# Exploring a minibinder for a plant PH domain

The target is the PH domain of oxysterol-binding protein-related protein 2B from Arabidopsis thaliana.

Target sequence: GRSVAGILYKWTNYGKGWRSRWFLLRDGILSYSKIRRPENVNLLSPSDDLRLIGDISTDRLLRMKSCSGRSRRKHHKNIGIVHLKVSSYRESKSDHRKFYIFTATKTLHLRTDSRSDRAAWLQALASTRG

Starting binder sequence: MLTEEEKELLKALQKRAESEEELEEVEEMFDVYRFVKNRPGGEPLVKFIKAIAEGKDVSDHYKEVLKLKVKFMKKFIEEEEKNQ

Every structure and binding effect here is a computed prediction, and none has been measured.

## 1. Mutant E20K

Q: Glu20, in the binder's helix 2, has no steady contact with the target. Is E20K predicted to hold the target more firmly than the starting design does?

A: No, far less firmly, and the complex can no longer be modelled reliably. No lost contact explains this. Reversing a charge may be unwelcome on this part of the helix, but that is a guess.

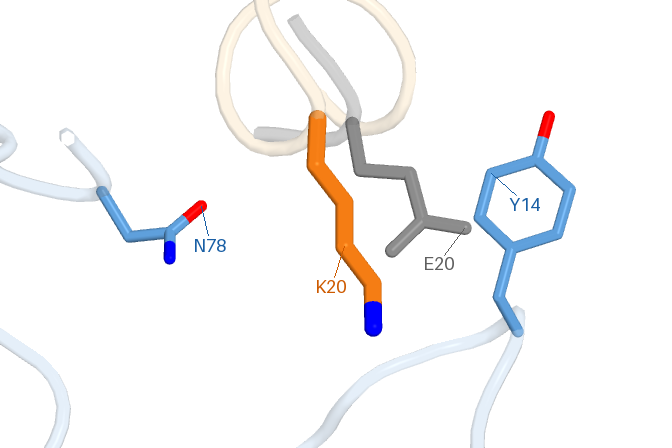
E20K laid onto the earlier design's pose near target Tyr14 and Asn78, with the old side chain gray, the new one orange and target residues blue. In every panel, a dashed line is a polar contact in that particular model; the text goes by what most predictions agree on, which may be fewer bonds.

## 2. Mutant E21S+Y62K+K69Y

Q: Binder Glu21 forms a salt bridge with target Lys10 and touches Tyr32. In binder helix 4, Tyr62 rests against target Val86, Ala104 and Thr105, while Lys69 touches Ala104 and hydrogen-bonds to Thr107 and the backbone of Thr103 and Lys106. Is E21S+Y62K+K69Y a gain, loss or wash?

A: A large predicted loss, with no dependable binding mode. Disturbing a salt bridge, an aromatic contact and a hydrogen-bond network together is probably too much, though no one swap can be blamed.

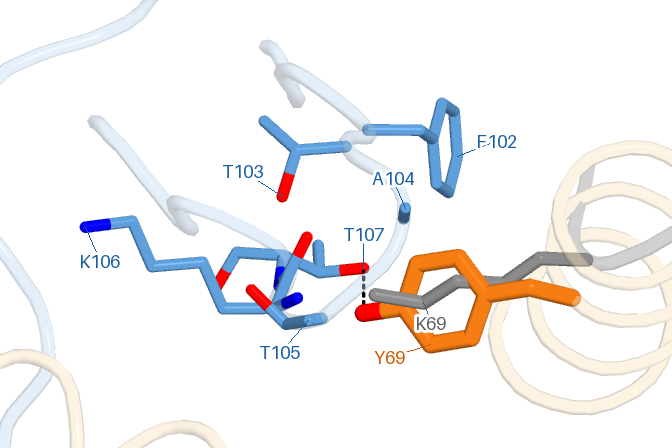
K69Y beside target residues Phe102 through Thr107.

## 3. Mutant D31K

Q: Asp31, in binder helix 2, makes no lasting target contact. If we introduce D31K, should we expect the binder to improve?

A: Yes, a large improvement is expected, and D31K becomes the running best. Lys31 has no steady target contact either. Binder Glu28 now meets target Thr107, while binder Glu27 leaves Tyr14. These small shifts hardly explain the gain, but lysine might steady the acidic helix by easing repulsion within it.

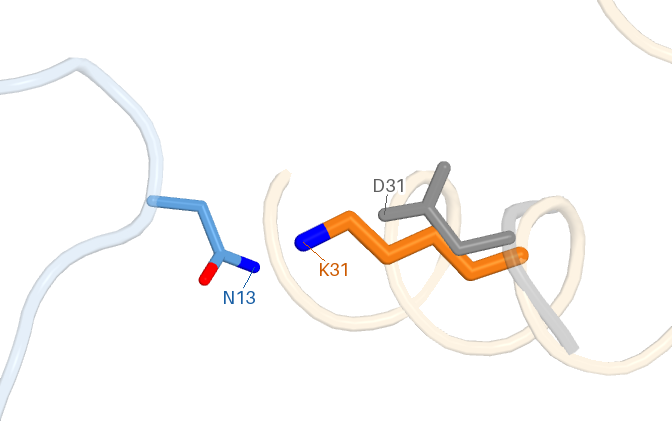
D31K with target Asn13.

## 4. Mutant E25Q

Q: Glu25, in binder helix 2, lies against target Lys106 and forms a salt bridge with it. Does E25Q bind more firmly than the running best in the prediction?

A: No, much less firmly. Gln25 still touches Lys106, but its neutral amide cannot form the salt bridge. Binder Lys63 and Lys74 also lose target Val86 and Arg90, respectively. The missing charge may matter in this setting, as may the looser fit of helix 4.

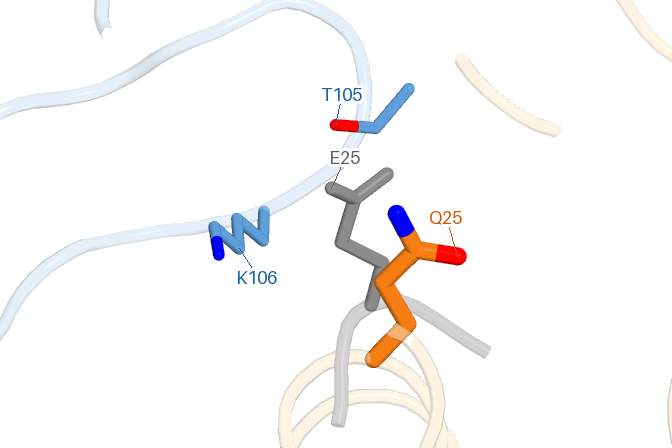
E25Q beside target Thr105 and Lys106.

## 5. Mutant M29R

Q: Met29, in binder helix 2, sits against target Thr105. Quick check on M29R: gain, loss or wash?

A: A large computed loss. Arg29 only grazes Thr105. Methionine's flexible, nonpolar chain probably suits threonine's methyl group better than a charged side chain that prefers water.

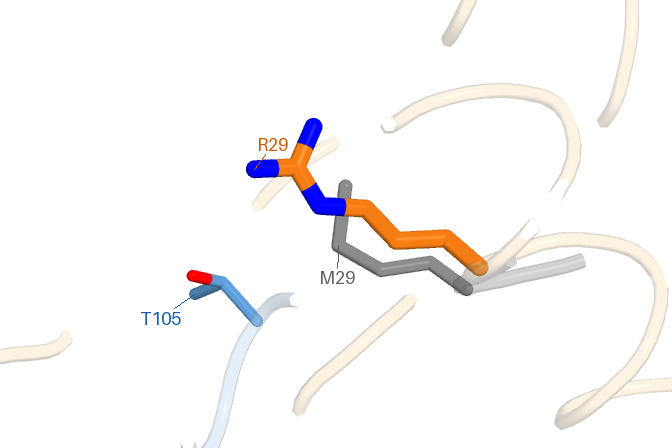
M29R next to target Thr105.

## 6. Mutant K69H

Q: Binder Lys69 reaches from helix 4 to target residues Thr103, Ala104, Lys106 and Thr107, mostly through hydrogen bonds. Should we expect K69H to improve the binder?

A: No, expect a steep decline, with no trustworthy placement on the target. Histidine is shorter and stiffer than lysine, so with these neighbours it may struggle to reach the same partners.

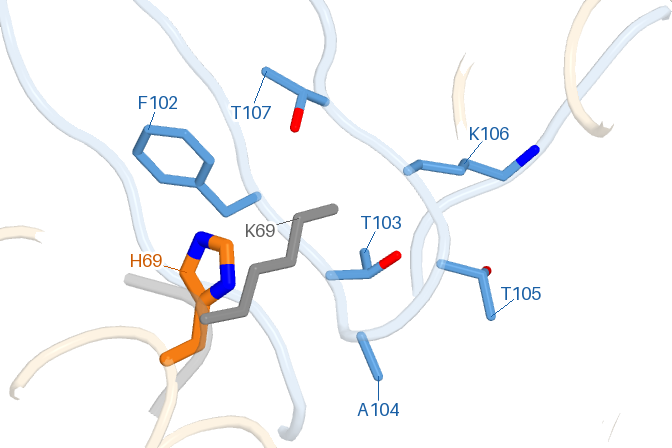
K69H laid onto the earlier design's pose, with target residues Phe102 through Thr107.

## 7. Mutant E25Q+M29R+K69H

Q: Binder Glu25 pairs with target Lys106, Met29 touches Thr105, and Lys69 hydrogen-bonds along the same loop. Is E25Q+M29R+K69H predicted to grip more firmly than the running best?

A: No, far less firmly, and where the binder sits becomes uncertain. Each swap scores as a predicted loss alone, and together they show no sign of compensating. All three alter how the binder meets one target loop.

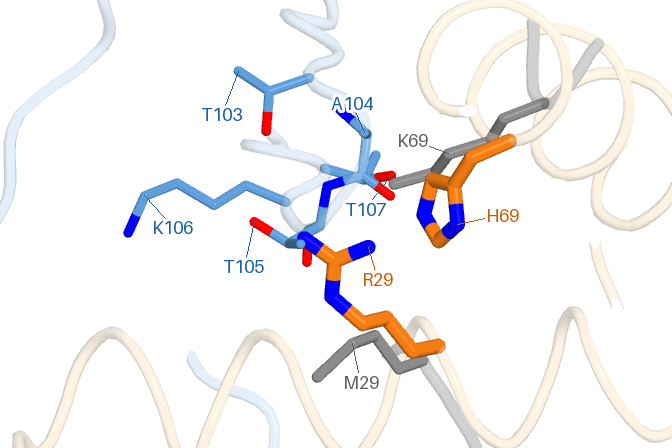
K69H and M29R laid onto the earlier design's pose, with target residues Thr103 through Thr107.

## 8. Mutant K74M

Q: Lys74, in binder helix 4, touches target Arg90, placing two positive charges close together. Is K74M a gain, loss or wash?

A: A predicted gain, so K74M joins D31K in the running best. Met74 keeps the Arg90 contact and adds target Phe102. Binder Leu66 picks up Ser88 and Val70 picks up Arg90, although binder Ile77 loses Phe102 and Glu81 loses hydrogen bonds to Ser92 and Tyr100. Methionine likely helps by keeping a long chain for packing while removing the repulsion.

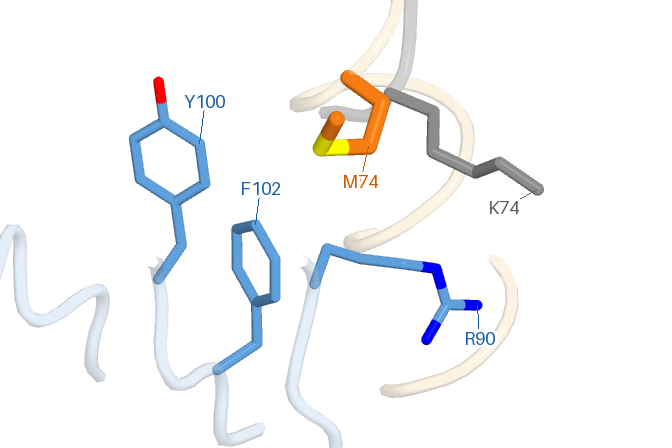
K74M among target Arg90, Tyr100 and Phe102.

## 9. Mutant E21L+E24A+E28Q

Q: In helix 2, binder Glu21 and Glu24 both form salt bridges with target Lys10. Glu21 also contacts Tyr32 and Ile79, Glu24 contacts Thr12 and the Asn13 backbone, and Glu28 hydrogen-bonds to Thr107. Would we expect E21L+E24A+E28Q to improve the binder?

A: No, expect a large decline, with no convincing model of the complex. Removing both acidic partners of Lys10 is a plausible cause, but this mutant cannot separate the three swaps.

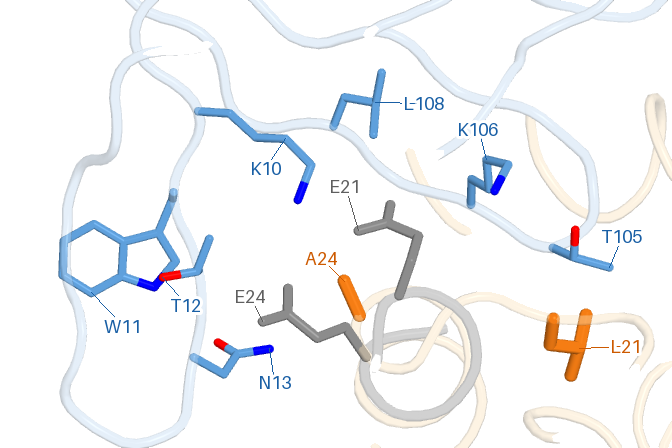
E21L and E24A laid onto the earlier design's pose, with target Lys10 through Asn13, Thr105, Lys106 and Leu108.

## 10. Mutant K63P

Q: Lys63, in binder helix 4, touches target Val86. Does K63P leave the target more firmly bound than the running best does?

A: No, about as firmly in the prediction, so the running best stands. Pro63 makes no steady target contact, and binder Val65 replaces Lys69 against target Ala104. The Lys63 contact seems dispensable, and proline, which often disrupts helices, appears tolerated here.

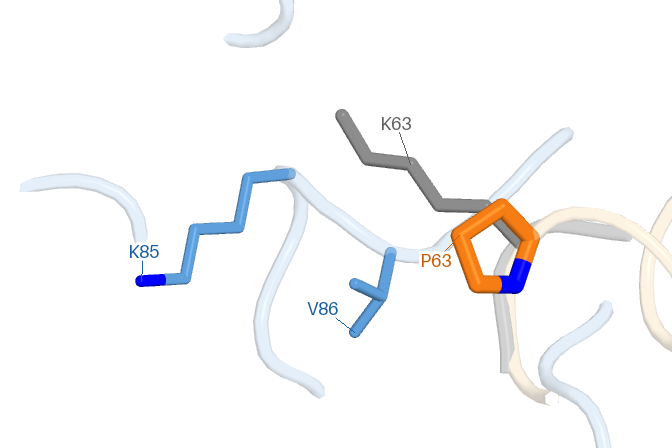
K63P near target Lys85 and Val86.

## 11. Mutant E25A+K69H+M73G

Q: Binder Glu25 forms a salt bridge with target Lys106, Lys69 hydrogen-bonds to Thr103, Lys106 and Thr107, and Met73 in helix 4 lies against Phe102. Is E25A+K69H+M73G a gain, loss or wash?

A: A predicted gain, and all three swaps enter the running best. His69 contacts target Phe102 and Lys106, and hydrogen-bonds to Thr107 and the backbone of Thr103 and Ala104. Ala25 only brushes Thr105 and Lys106, as Gly73 does Phe102. Binder Glu27 gains a hydrogen bond to Tyr14, while Glu28 loses its hold on Thr107.

K69H alone is a large predicted loss, so context matters. The smaller side chains may give the ring room to settle, and Met74 is now present too. No single swap earns the credit, but the Lys106 salt bridge is evidently not always needed.

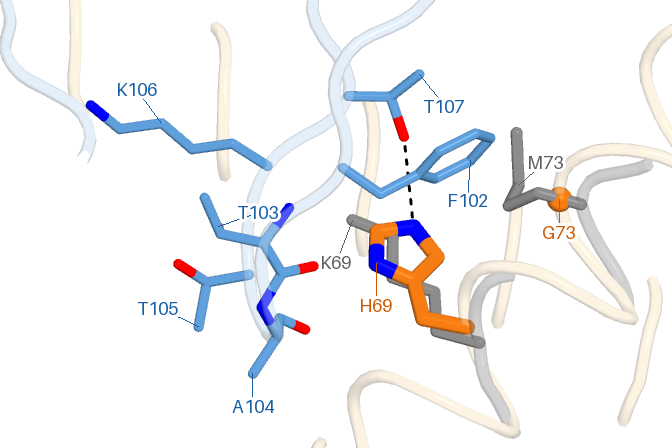
K69H and M73G beside target residues Phe102 through Thr107.

## 12. Mutant E28Q

Q: Binder Glu28, in helix 2, now makes only glancing contact with target Asn13, Thr107 and His109. Should we expect E28Q to improve the binder?

A: No, expect no meaningful change, and the swap is not kept. Gln28 skims the same residues, while binder Glu24 gains a contact with Asn13. The charge at 28 seems to matter little here, which hints that the other two swaps drive the loss in mutant 9, albeit in a different background.

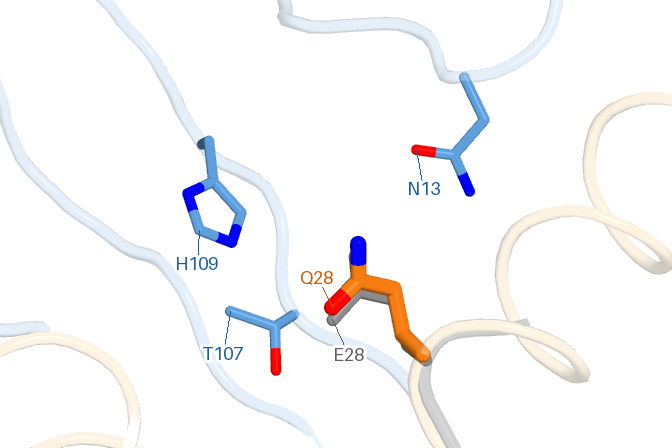
E28Q near target Asn13, Thr107 and His109.

## 13. Mutant I77F

Q: Ile77, in binder helix 4, nestles against target Tyr100 and His109. Is I77F predicted to bind more firmly than the running best?

A: No, far less firmly, and no reliable arrangement of the two proteins emerges. Aromatic rings can pack well together, but phenylalanine is probably too bulky for the space isoleucine fills.

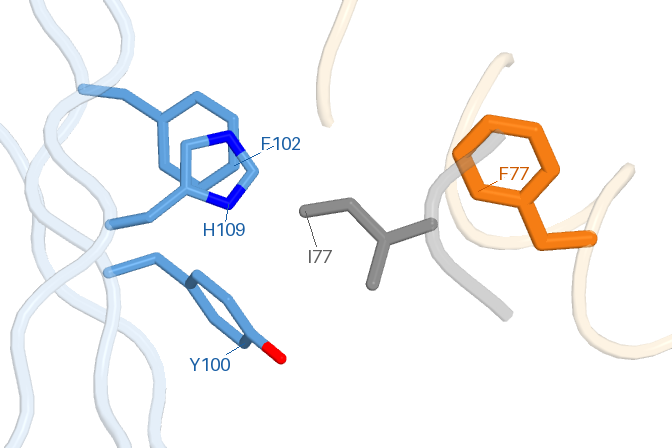
I77F laid onto the earlier design's pose, with target Tyr100, Phe102 and His109.

## 14. Mutant E24D

Q: In the running best, binder Glu24 touches target Thr12 and hydrogen-bonds to the Asn13 backbone. Quick check on E24D: gain, loss or wash?

A: A predicted wash, so Glu24 stays. Asp24 keeps those partners, engages Asn13 further and forms a salt bridge with target Lys10. Binder Glu28 gains hydrogen bonds to Asn13 and His109, while Glu27 loses one to Asn13. Either acid seems to fit, and extra contacts need not improve predicted binding.

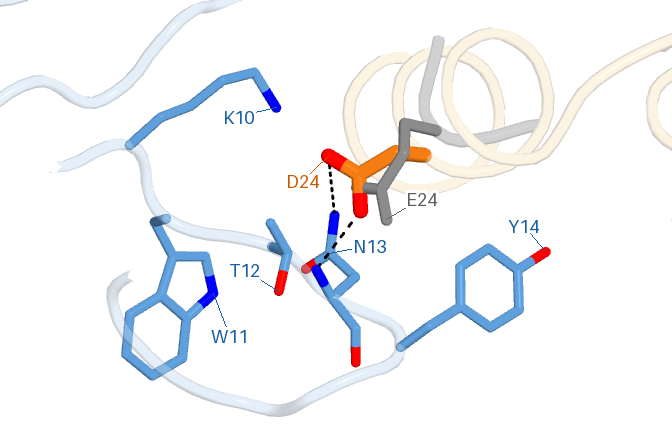
E24D beside target residues Lys10 through Tyr14.

## 15. Mutant E24K

Q: Binder Glu24 again starts against target Thr12 and the Asn13 backbone. If we introduce E24K, should we expect an improvement?

A: No, expect a large decline. Lys24 finds no steady target partner. Binder Glu21, Glu27 and Phe48 lose contacts with target Tyr32, Asn13 and Thr105, respectively, though binder Tyr62 regains Val86. Unlike either acid, lysine cannot accept a backbone hydrogen bond, and target Lys10 may repel it.

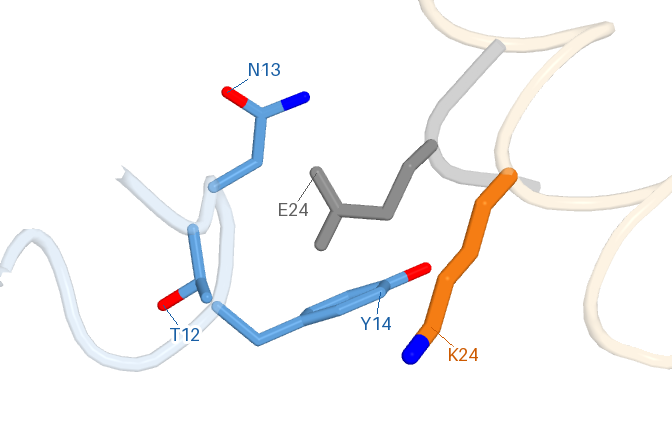
E24K near target Thr12, Asn13 and Tyr14.

## 16. Mutant F48Y

Q: Phe48, in binder helix 3, leans on target Ala104 and Thr105. Does F48Y hold the target more firmly than the running best?

A: No, predicted binding is about the same, and the swap is not kept. Tyr48 has no steady target contact, while binder Ala25 moves against target Lys106. The ring's contact may contribute little, or the shift may make up for it.

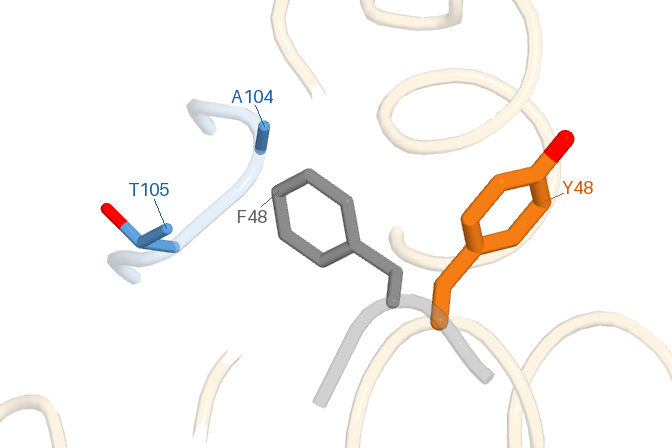
F48Y beside target Ala104 and Thr105.

## What this target wants

The overall best design is mutant 11, carrying E25A+D31K+K69H+M73G+K74M. It is predicted to bind far better than the start, with a confidently modelled interface.

Final binder sequence: MLTEEEKELLKALQKRAESEEELEAVEEMFKVYRFVKNRPGGEPLVKFIKAIAEGKDVSDHYKEVLKLHVKFGMKFIEEEEKNQ

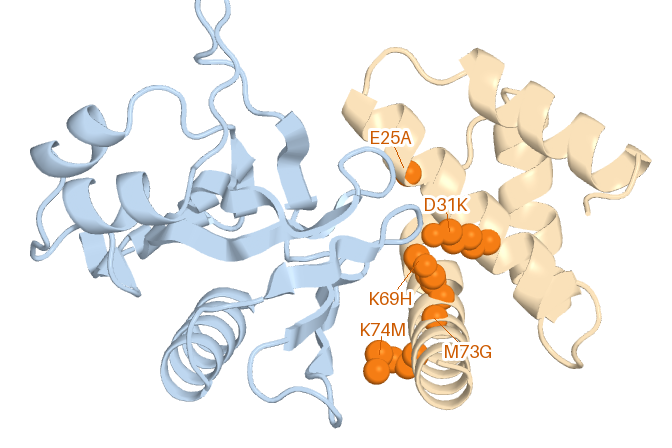
The final complex, with the target pale blue, the binder pale orange and side chains that differ from the start as orange spheres.

On binder helix 2, the predictions favor acids facing the target's Lys10 to Tyr14 stretch. Glu21 pairs with Lys10, position 24 accepts glutamate or aspartate, and Glu27 hydrogen-bonds to Asn13 and Tyr14. Methionine suits position 29 against target Thr105, and lysine is favored at 31 despite making no steady contact.

On helix 4, they favor nonpolar side chains over the target's strands. Leu66, Val70, Met74 and Ile77 together cover target Val86 to Ser88, Arg90, Tyr100, Phe102 and His109, though positions 66 and 70 are untested. Position 69 appears to need a hydrogen-bond donor for the Thr103 to Thr107 stretch: lysine in the original setting, or histidine alongside Ala25, Gly73 and Met74.

The predictions argue against positive charge at binder positions 20, 24, 29 and 74, phenylalanine at 77, stripping the acids from 21 and 24 together, and introducing E25Q or K69H alone. Positions 28, 48 and 63 tolerate the single swaps tried.